# Tuning a nanobody against a germin-like protein

The target is a germin-like protein from land plants: MALLQYPPGTVNPPHTHPRGTELLFIIEGTLEVGLVDTTNKLFTNVLYKGDIFAFPKGLVHFQINNDKYQTVTALAAFSSSNAGLVRLPNTLFNSSAPISDEVLEISFGVSGDVVKALRAQFA

The starting binder is a nanobody: QVQLVESGGGLVRTGGSLRLSCAASGSINSDYTMKWYRQAPGLQREWIATISSFGYTGYASSVEGRFTGSRENEETVYLYLNNLEPEDTAVYYCEVMHIFRFETYWGQGTQVTVSS

In silico complex, binder last:
């Protein structure tokens, strides 16, 4: 179980927990959340103080605090003591040995200049 | 699969009190979170209270200290409205959301009117 804080205007970017389902409980504030299932369907919700929401194991999900001033405080519990974390932007654009430009250009259908710009955001 | 009926609304004077009920026609257990919303004429629906599946309650700042939510059993949730003001005039809705599935159900609403 972990205590989480989401400062104003911040996002927890798209990520997965490969080995555990996450249960999120909102202590204070208002948090927007989303997840994408294996059919590429997006589900979103706005969670208020007292809400509980589950992020199924392995599914891509994210949170954003759109409030200008207020920090969101939440508790997270995982179905595993070792749920893991794959933060997708970091994995794709900031792995310790880089994924090649060719792989990223073809995968996203973008030029090398776009790949370079994305990498720069995580350097 | 779950039908919700709100009741207990009515006309009340400023400073008065009401108790709203949300009754479910299906089974709602500890896997559901229950919430109250309200919508005044011409405004967007506003969240006002959450009653979690384990009894934790959260309130919007506009009603904190005046409104109290409670979960009576697996079929009934209450919202106690105290020290009502004309600005509390609205249709009040209950919602249930399954905490593991993306299933939400809404009631049809109950009118609360606070006269000065």
């Amino acid at each position: 179980m972990a205590l989480l804080q989401y400062p104003p205007g911040t996002v927890n970017p798209p990520h997965t927990h490969p080995r555990g389902t996450e249960l999120l409980f909102i202590i204070e504030g208002t948090l927007e959340v989303g997840l994408v299932d294996t059919t590429n369907k997006l589900f979103t919700n706005v969670l208020y103080k007292g809400d509980i929401f589950a992020f199924p194991k392995g599914l891509v999900h994210f949170q954003i605090n759109n409030d200008k001033y207020q920090t969101v405080t939440a508790l997270a519990a995982f179905s595993s003591s070792n749920a893991g974390l794959v933060r997708l932007p970091n994995t794709l654009f900031n792995s310790s040995a880089p994924i090649s430009d060719e792989v990223l250009e073809i995968s996203f259908g973008v030029s090398g200049d776009v790949v370079k710009a994305l990498r720069a955001q995580f350097a | 699969q779950v039908q919700l009926v709100e009741s207990g609304g009515g006309l009340v004077r400023t400073g008065g009190s009401l108790r709203l009920s949300c009754a479910a026609s299906g089974s709602i257990n500890s896997d559901y979170t229950m919430k109250w919303y309200r919508q005044a004429p011409g405004l967007q629906r506003e969240w006002i209270a959450t009653i979690s599946s384990f009894g934790y309650t959260g309130y919007a700042s506009s009603v904190e200290g005046r409104f109290t939510g409670s979960r009576e059993n697996e079929e009934t949730v209450y919202l106690y409205l105290n020290n009502l003001e004309p600005e509390d005039t609205a249709v009040y809705y209950c919602e249930v959301m399954h905490i593991f599935r993306f299933e939400t159900y809404w009631g049809q609403g109950t009118q609360v009117t606070v006269s000065s």

Residues are numbered sequentially along each chain, not by an antibody scheme. The target's site lies mostly on strands, which supply Leu23, Phe25, Ile27, Leu35, Phe43, Asn45, Val46 and Gly50 through Ala54, while Tyr48 and Lys49 sit in a loop. The nanobody meets it with all three binding loops (CDR1, CDR2 and CDR3) and two framework residues, Tyr37 and Trp47.

All structures and mutation effects here are computed, not measured. Each mutant changes one nanobody residue in the incumbent, the best design so far, and is compared with that design.

## 1. Lys35Leu

If the binder carried Lys35Leu, would its predicted binding get stronger? No, it would weaken sharply. Lys35, in CDR1, forms a salt bridge with the target's Asp51. Leucine cannot pair with that negative charge, which probably explains why no reliable pose emerges.

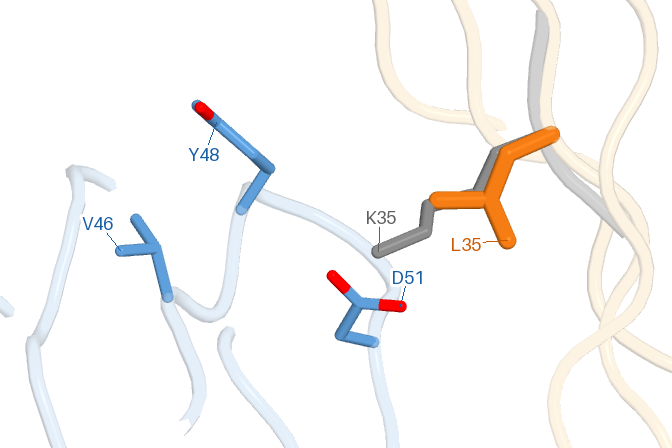
Lys35Leu overlaid on the earlier design's pose near target Val46, Tyr48 and Asp51, with the old side chain gray, the new one orange and target residues blue. In every panel, a dashed line is a polar contact in that particular model; the description keeps to bonds found in a majority of the models.

## 2. Ser52Thr

Is binding predicted to be enhanced by Ser52Thr? No, it is greatly diminished. Ser52, in CDR2, only grazes the target's Gly50, yet one added methyl group leaves the docking uncertain. Branching so near the backbone may be awkward here, though the contacts do not establish a cause.

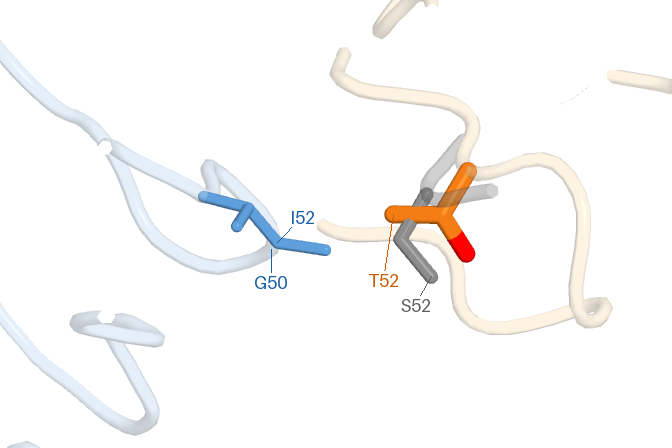
Ser52Thr with target Gly50 and Ile52.

## 3. Phe54Ala

Is it correct to expect Phe54Ala to outperform the incumbent? No, it falls far short in the prediction. The CDR2 ring rests against the target's Phe25 and Ile52. The mutant has no dependable pose, plausibly because alanine is too small to cover that hydrophobic patch.

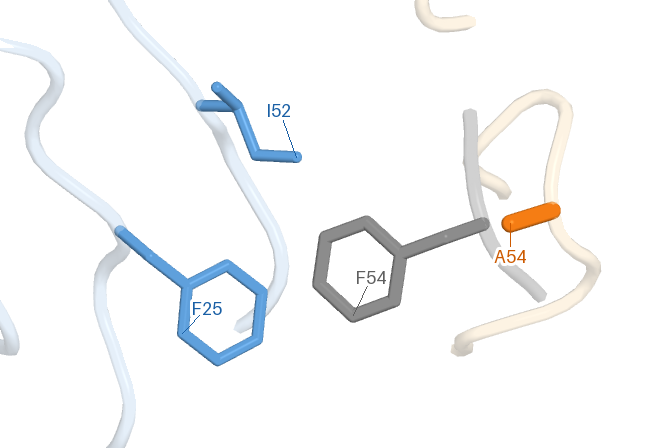
Phe54Ala with target Phe25 and Ile52.

## 4. Phe102His

Would dropping Phe102His mean missing a better binder? Yes, it is predicted to bind better, and it becomes the incumbent. Phe102, in CDR3, lies against the target's Leu35, Phe43 and Phe53. Histidine keeps Leu35 and Phe53, trades Phe43 for Pro56, and hydrogen-bonds to the backbone of target Ala54. The gain likely comes from a ring that can both pack and satisfy a polar group.

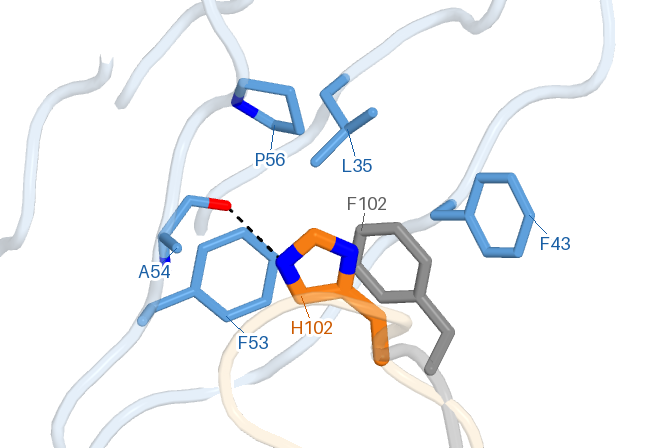
Phe102His with target Leu35, Phe43, Phe53, Ala54 and Pro56.

## 5. Gly58Ile

Would Gly58Ile strengthen binding? No, the prediction is far weaker, with no trustworthy pose. Gly58, in CDR2, just brushes the target's Lys49. A bulky, branched side chain may crowd that approach or disturb the nanobody's own backbone.

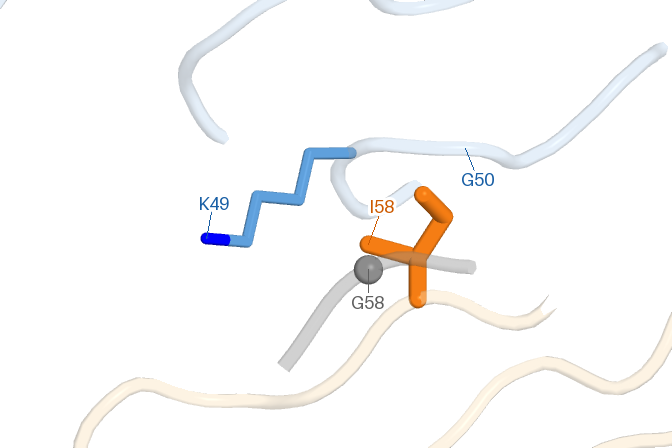
Gly58Ile with target Lys49 and Gly50.

## 6. Phe100Trp

Does Phe100Trp enhance predicted binding? No, it is essentially unaltered, so the incumbent keeps Phe100. This CDR3 residue touches the target's Leu23 and Ala54. The larger tryptophan keeps both and also reaches Thr21, so there seems to be room here but little reward for filling it.

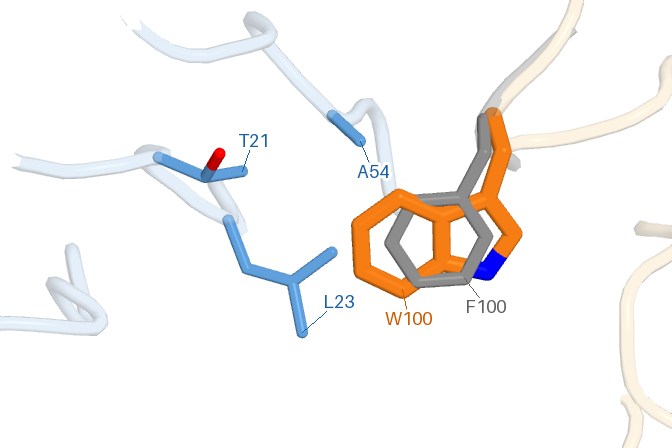
Phe100Trp with target Thr21, Leu23 and Ala54.

## 7. Met97Tyr

Should we expect Met97Tyr to outperform the incumbent? Yes, it is predicted to bind better and is carried forward. Met97, in CDR3, packs against the target's Phe53. Tyrosine retains that contact and extends to Asn45, while the binder's His102 gains packing against target Ala54. A broad ring with a polar tip seems well suited to an aromatic neighbour beside an amide.

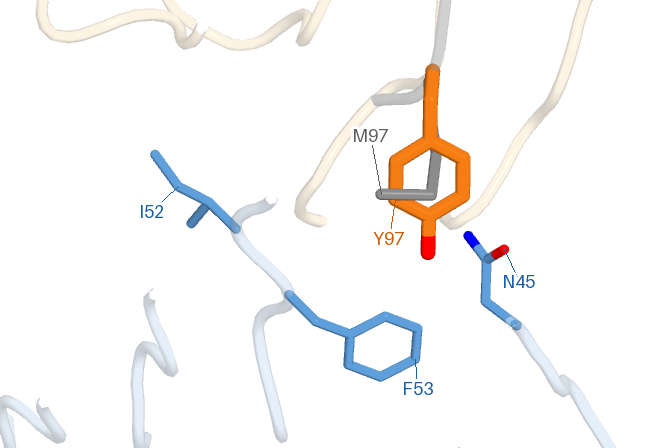
Met97Tyr with target Asn45, Ile52 and Phe53.

## 8. Thr50Ile

Would leaving out Thr50Ile cost us a better binder? No, predicted binding declines steeply. Thr50, in CDR2, sits against the target's Gly50 and Asp51 and hydrogen-bonds to the backbone of its Lys49. Isoleucine preserves the packing but has no hydroxyl, so the lost bond is the likely cause.

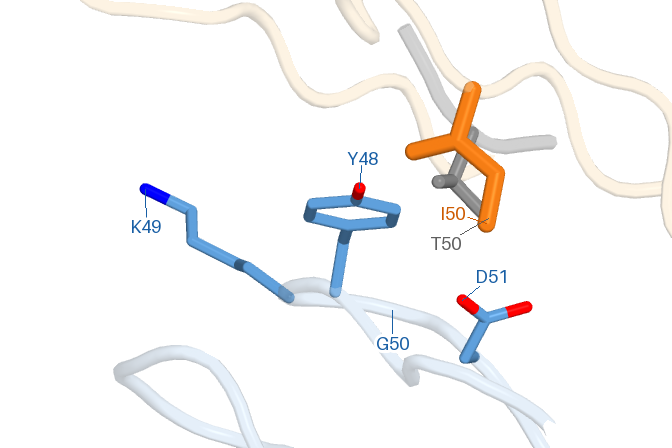
Thr50Ile with target Tyr48, Lys49, Gly50 and Asp51.

## 9. Ser52Tyr

If the binder carried Ser52Tyr, would it hold the target more tightly? No, it is predicted to bind far more weakly. Serine's faint contact with target Gly50 gives way to a complex that cannot be placed with confidence. A wide, rigid ring may not fit this part of CDR2.

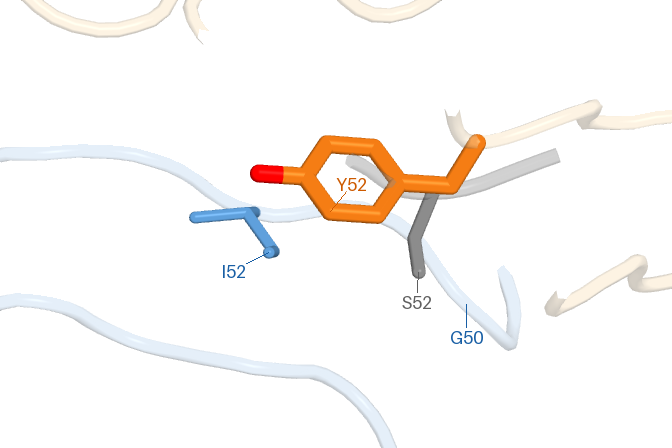
Ser52Tyr with target Gly50 and Ile52.

## 10. Tyr97Leu

Is binding enhanced by Tyr97Leu? No, the computed binding is much diminished. Tyrosine lies firmly against the target's Asn45 and Phe53, whereas leucine scarcely reaches either, and the binder's His102 loses its packing on target Ala54. Both methionine and tyrosine extend farther than leucine, suggesting that this position needs reach as well as hydrophobicity.

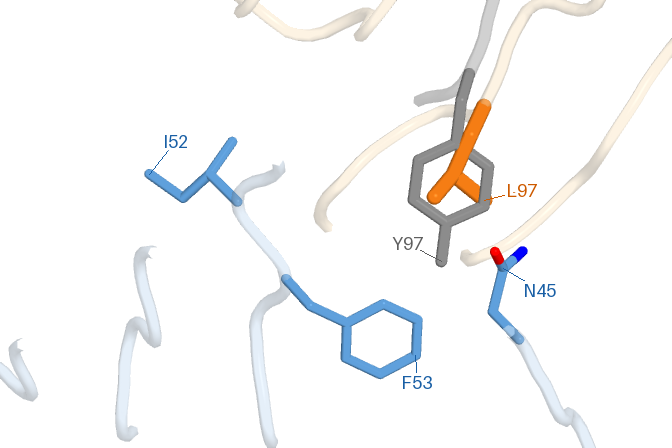
Tyr97Leu with target Asn45, Ile52 and Phe53.

## 11. Phe54Ser

Is it fair to say that Phe54Ser outperforms the incumbent? No, it is predicted to underperform badly. Phe54 covers the target's Ile52 in the incumbent, and with small, polar serine no convincing pose remains. Together with the alanine mutant, this points to a need for hydrophobic bulk.

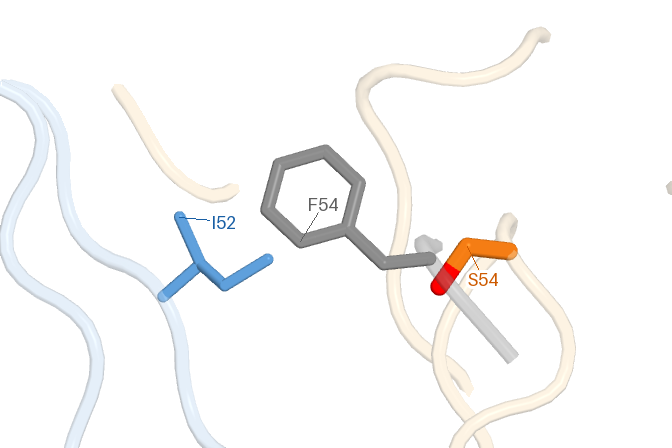
Phe54Ser overlaid on the earlier design's pose beside target Ile52.

## 12. Tyr56Met

Would skipping Tyr56Met mean missing a better binder? No, predicted binding declines. Tyr56, in CDR2, spans the target's Phe25, Lys49 and Gly50, while methionine holds only Phe25. A flat ring probably covers this surface better than a narrow, flexible chain.

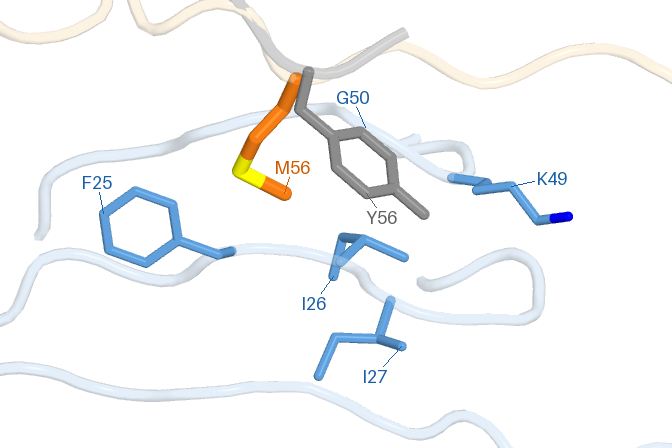
Tyr56Met with target Phe25, Ile27, Lys49 and Gly50.

## 13. Thr33Asp

Would Thr33Asp make binding stronger? No, it is expected to become much weaker. Thr33, in CDR1, lightly touches the target's Asp51 and Ile52. Aspartate gains a hydrogen bond to the Ile52 backbone, and the binder's Thr50 gains one to Asp51. However, the new carboxylate sits close to that of Asp51, and their repulsion apparently outweighs both bonds.

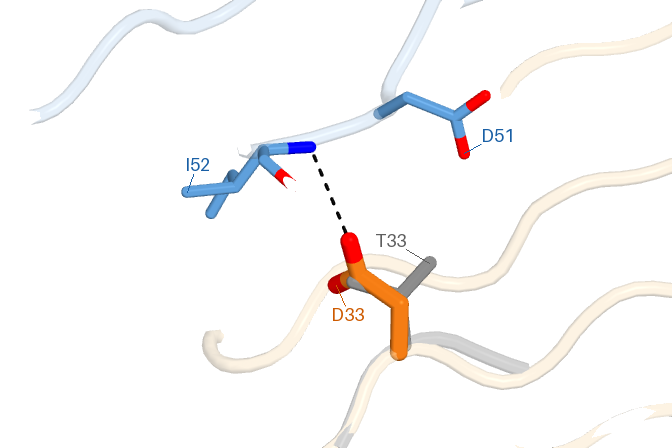
Thr33Asp with target Asp51 and Ile52.

## 14. Ser52Gln

Does Ser52Gln enhance predicted binding? Yes, and this mutant becomes the incumbent. Where serine hardly meets the target, glutamine hydrogen-bonds to the backbone of Gly50 and packs against Ile52. Unlike threonine or tyrosine, it has a slim, flexible stem, which may let it deliver a polar tip without crowding.

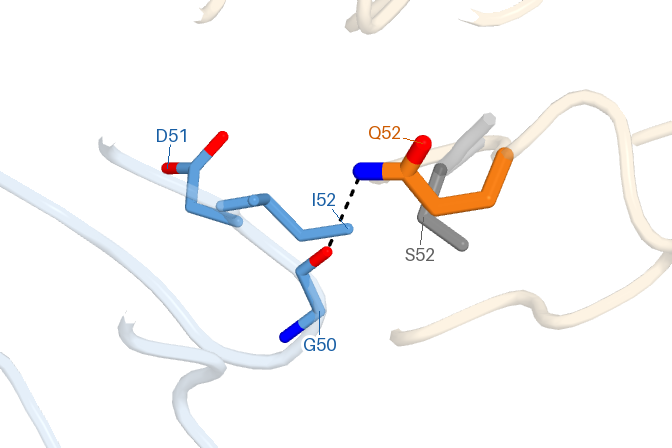
Ser52Gln with target Gly50, Asp51 and Ile52.

## 15. Tyr56Phe

Can we expect Tyr56Phe to outperform the incumbent? No, predicted performance is on par, and Tyr56 stays. Phenylalanine keeps tyrosine's contacts with target Phe25 and Gly50 and adds Lys49, while the binder's Phe54 regains target Phe25. Set beside the methionine mutant, this suggests that the ring matters and the hydroxyl is dispensable.

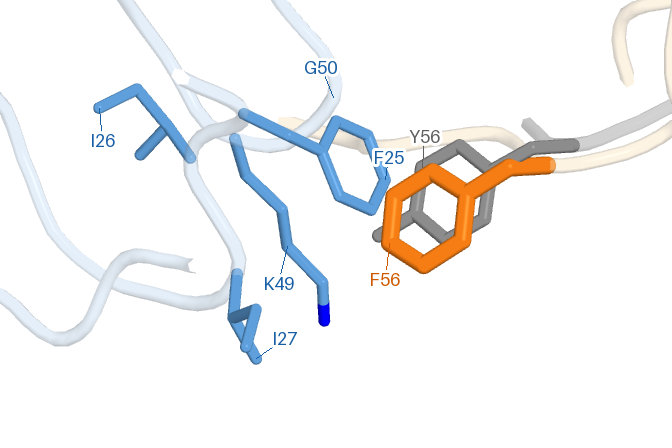
Tyr56Phe with target Phe25, Ile27, Lys49 and Gly50.

## 16. Ile99Leu

Would discarding Ile99Leu lose us a better binder? No, it is predicted to bind less well. Both versions of this CDR3 residue pack against the target's Ile52 and form a backbone-to-backbone hydrogen bond with its Ala54. Elsewhere, the binder's Thr50 loses its bond to the target's Lys49 backbone. The altered branching may shift the fit, but the local contacts do not explain the decline.

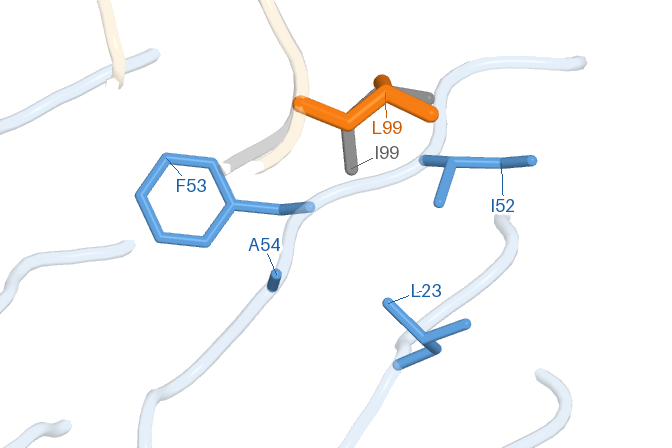
Ile99Leu with target Leu23, Ile52, Phe53 and Ala54.

## 17. Phe100Pro

If the binder carried Phe100Pro, would binding get stronger? No, it is predicted to stay about the same, and the incumbent stands. Proline gives up phenylalanine's contacts with target Leu23 and Ala54, and the binder's Ile99 loses its backbone bond to Ala54. The contacts leave this tolerance unexplained, but as with tryptophan, the side chain at position 100 appears to matter little.

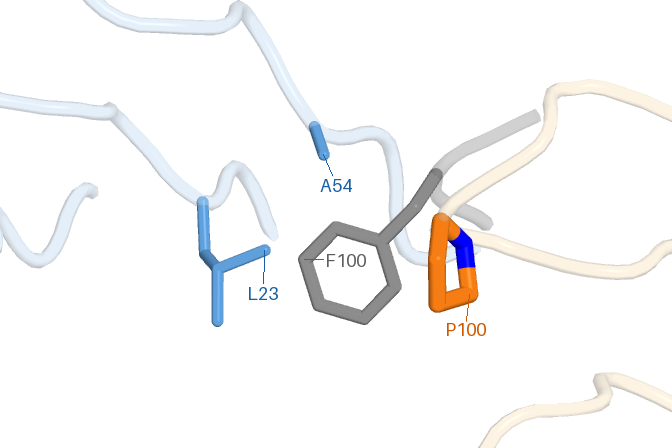
Phe100Pro with target Leu23 and Ala54.

## 18. His102Pro

Is binding enhanced by His102Pro? No, it drops heavily in the prediction. His102 nestles among the target's Leu35, Phe43, Phe53 and Ala54, bonding to the Ala54 backbone. Proline retains only Phe43. The binder's Thr50 also switches its hydrogen bond from target Lys49 to Asp51, and its Tyr97 now touches Asp51. Removing the aromatic ring seems to unsettle the wider interface.

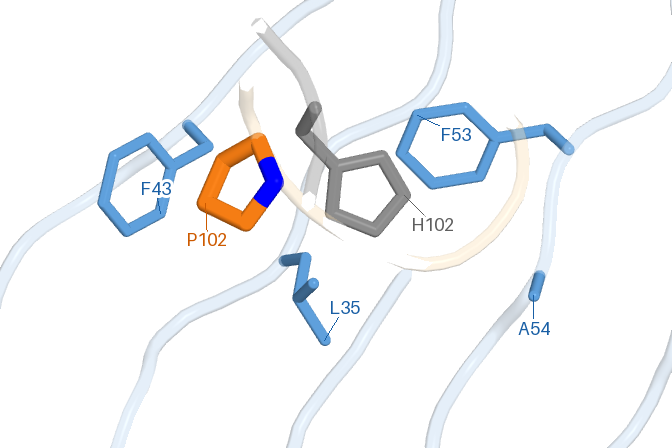
His102Pro with target Leu35, Phe43, Phe53 and Ala54.

## 19. Arg101Val

Is it correct to expect Arg101Val to outperform the incumbent? No, the two are predicted to be on par, so Arg101 remains. Arginine and valine alike only skim the target's Phe43, which suggests that neither charge nor length contributes much at this CDR3 position.

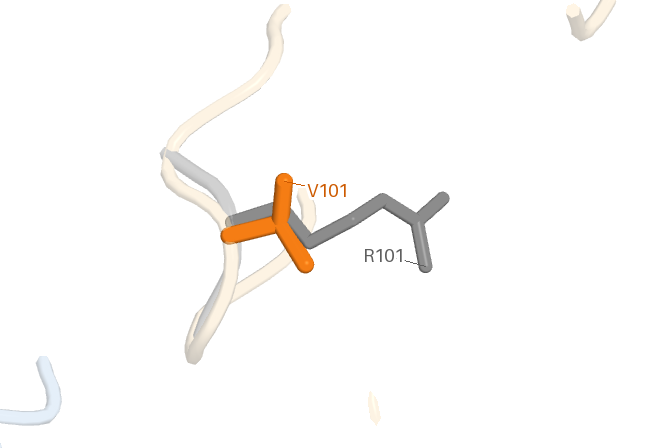
Arg101Val, with no target residue near enough to be drawn.

## The resulting design

The best design carries Ser52Gln + Met97Tyr + Phe102His: QVQLVESGGGLVRTGGSLRLSCAASGSINSDYTMKWYRQAPGLQREWIATIQSFGYTGYASSVEGRFTGSRENEETVYLYLNNLEPEDTAVYYCEVYHIFRHETYWGQGTQVTVSS

It is predicted to bind far better than the starting nanobody, with a confidently modelled interface. In this model, the binder's Tyr97 also hydrogen-bonds to the target's Asn45.

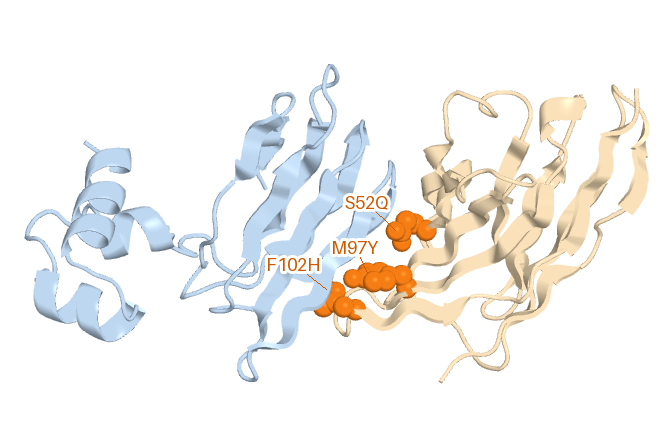
The whole final complex, with the target pale blue, the binder pale orange and the side chains that differ from the start shown as orange spheres.

## What this target wants

The predictions favor side chains that combine packing with a hydrogen bond. The binder's Thr50, Gln52 and His102 bond to the target's backbone at Lys49, Gly50 and Ala54 respectively, and Tyr97 bridges target Asn45 and Phe53. They also favor a positive charge at binder position 35, opposite target Asp51.

Hydrophobic cover is best supplied by a bulky residue at binder position 54 and isoleucine at 99, both against target Ile52, and by an aromatic ring at 56 against target Phe25. Framework Tyr37 and Trp47 rest on target Tyr48, though neither is tested. Binder positions 100 and 101 tolerate the mutations tried, without predicted gain.

The predictions argue against an acid near target Asp51 and against losing the binder's Thr50 hydroxyl. They also disfavor threonine or tyrosine at binder position 52, small residues at 54, methionine at 56, bulk at 58, leucine at 97 or 99, and proline at 102.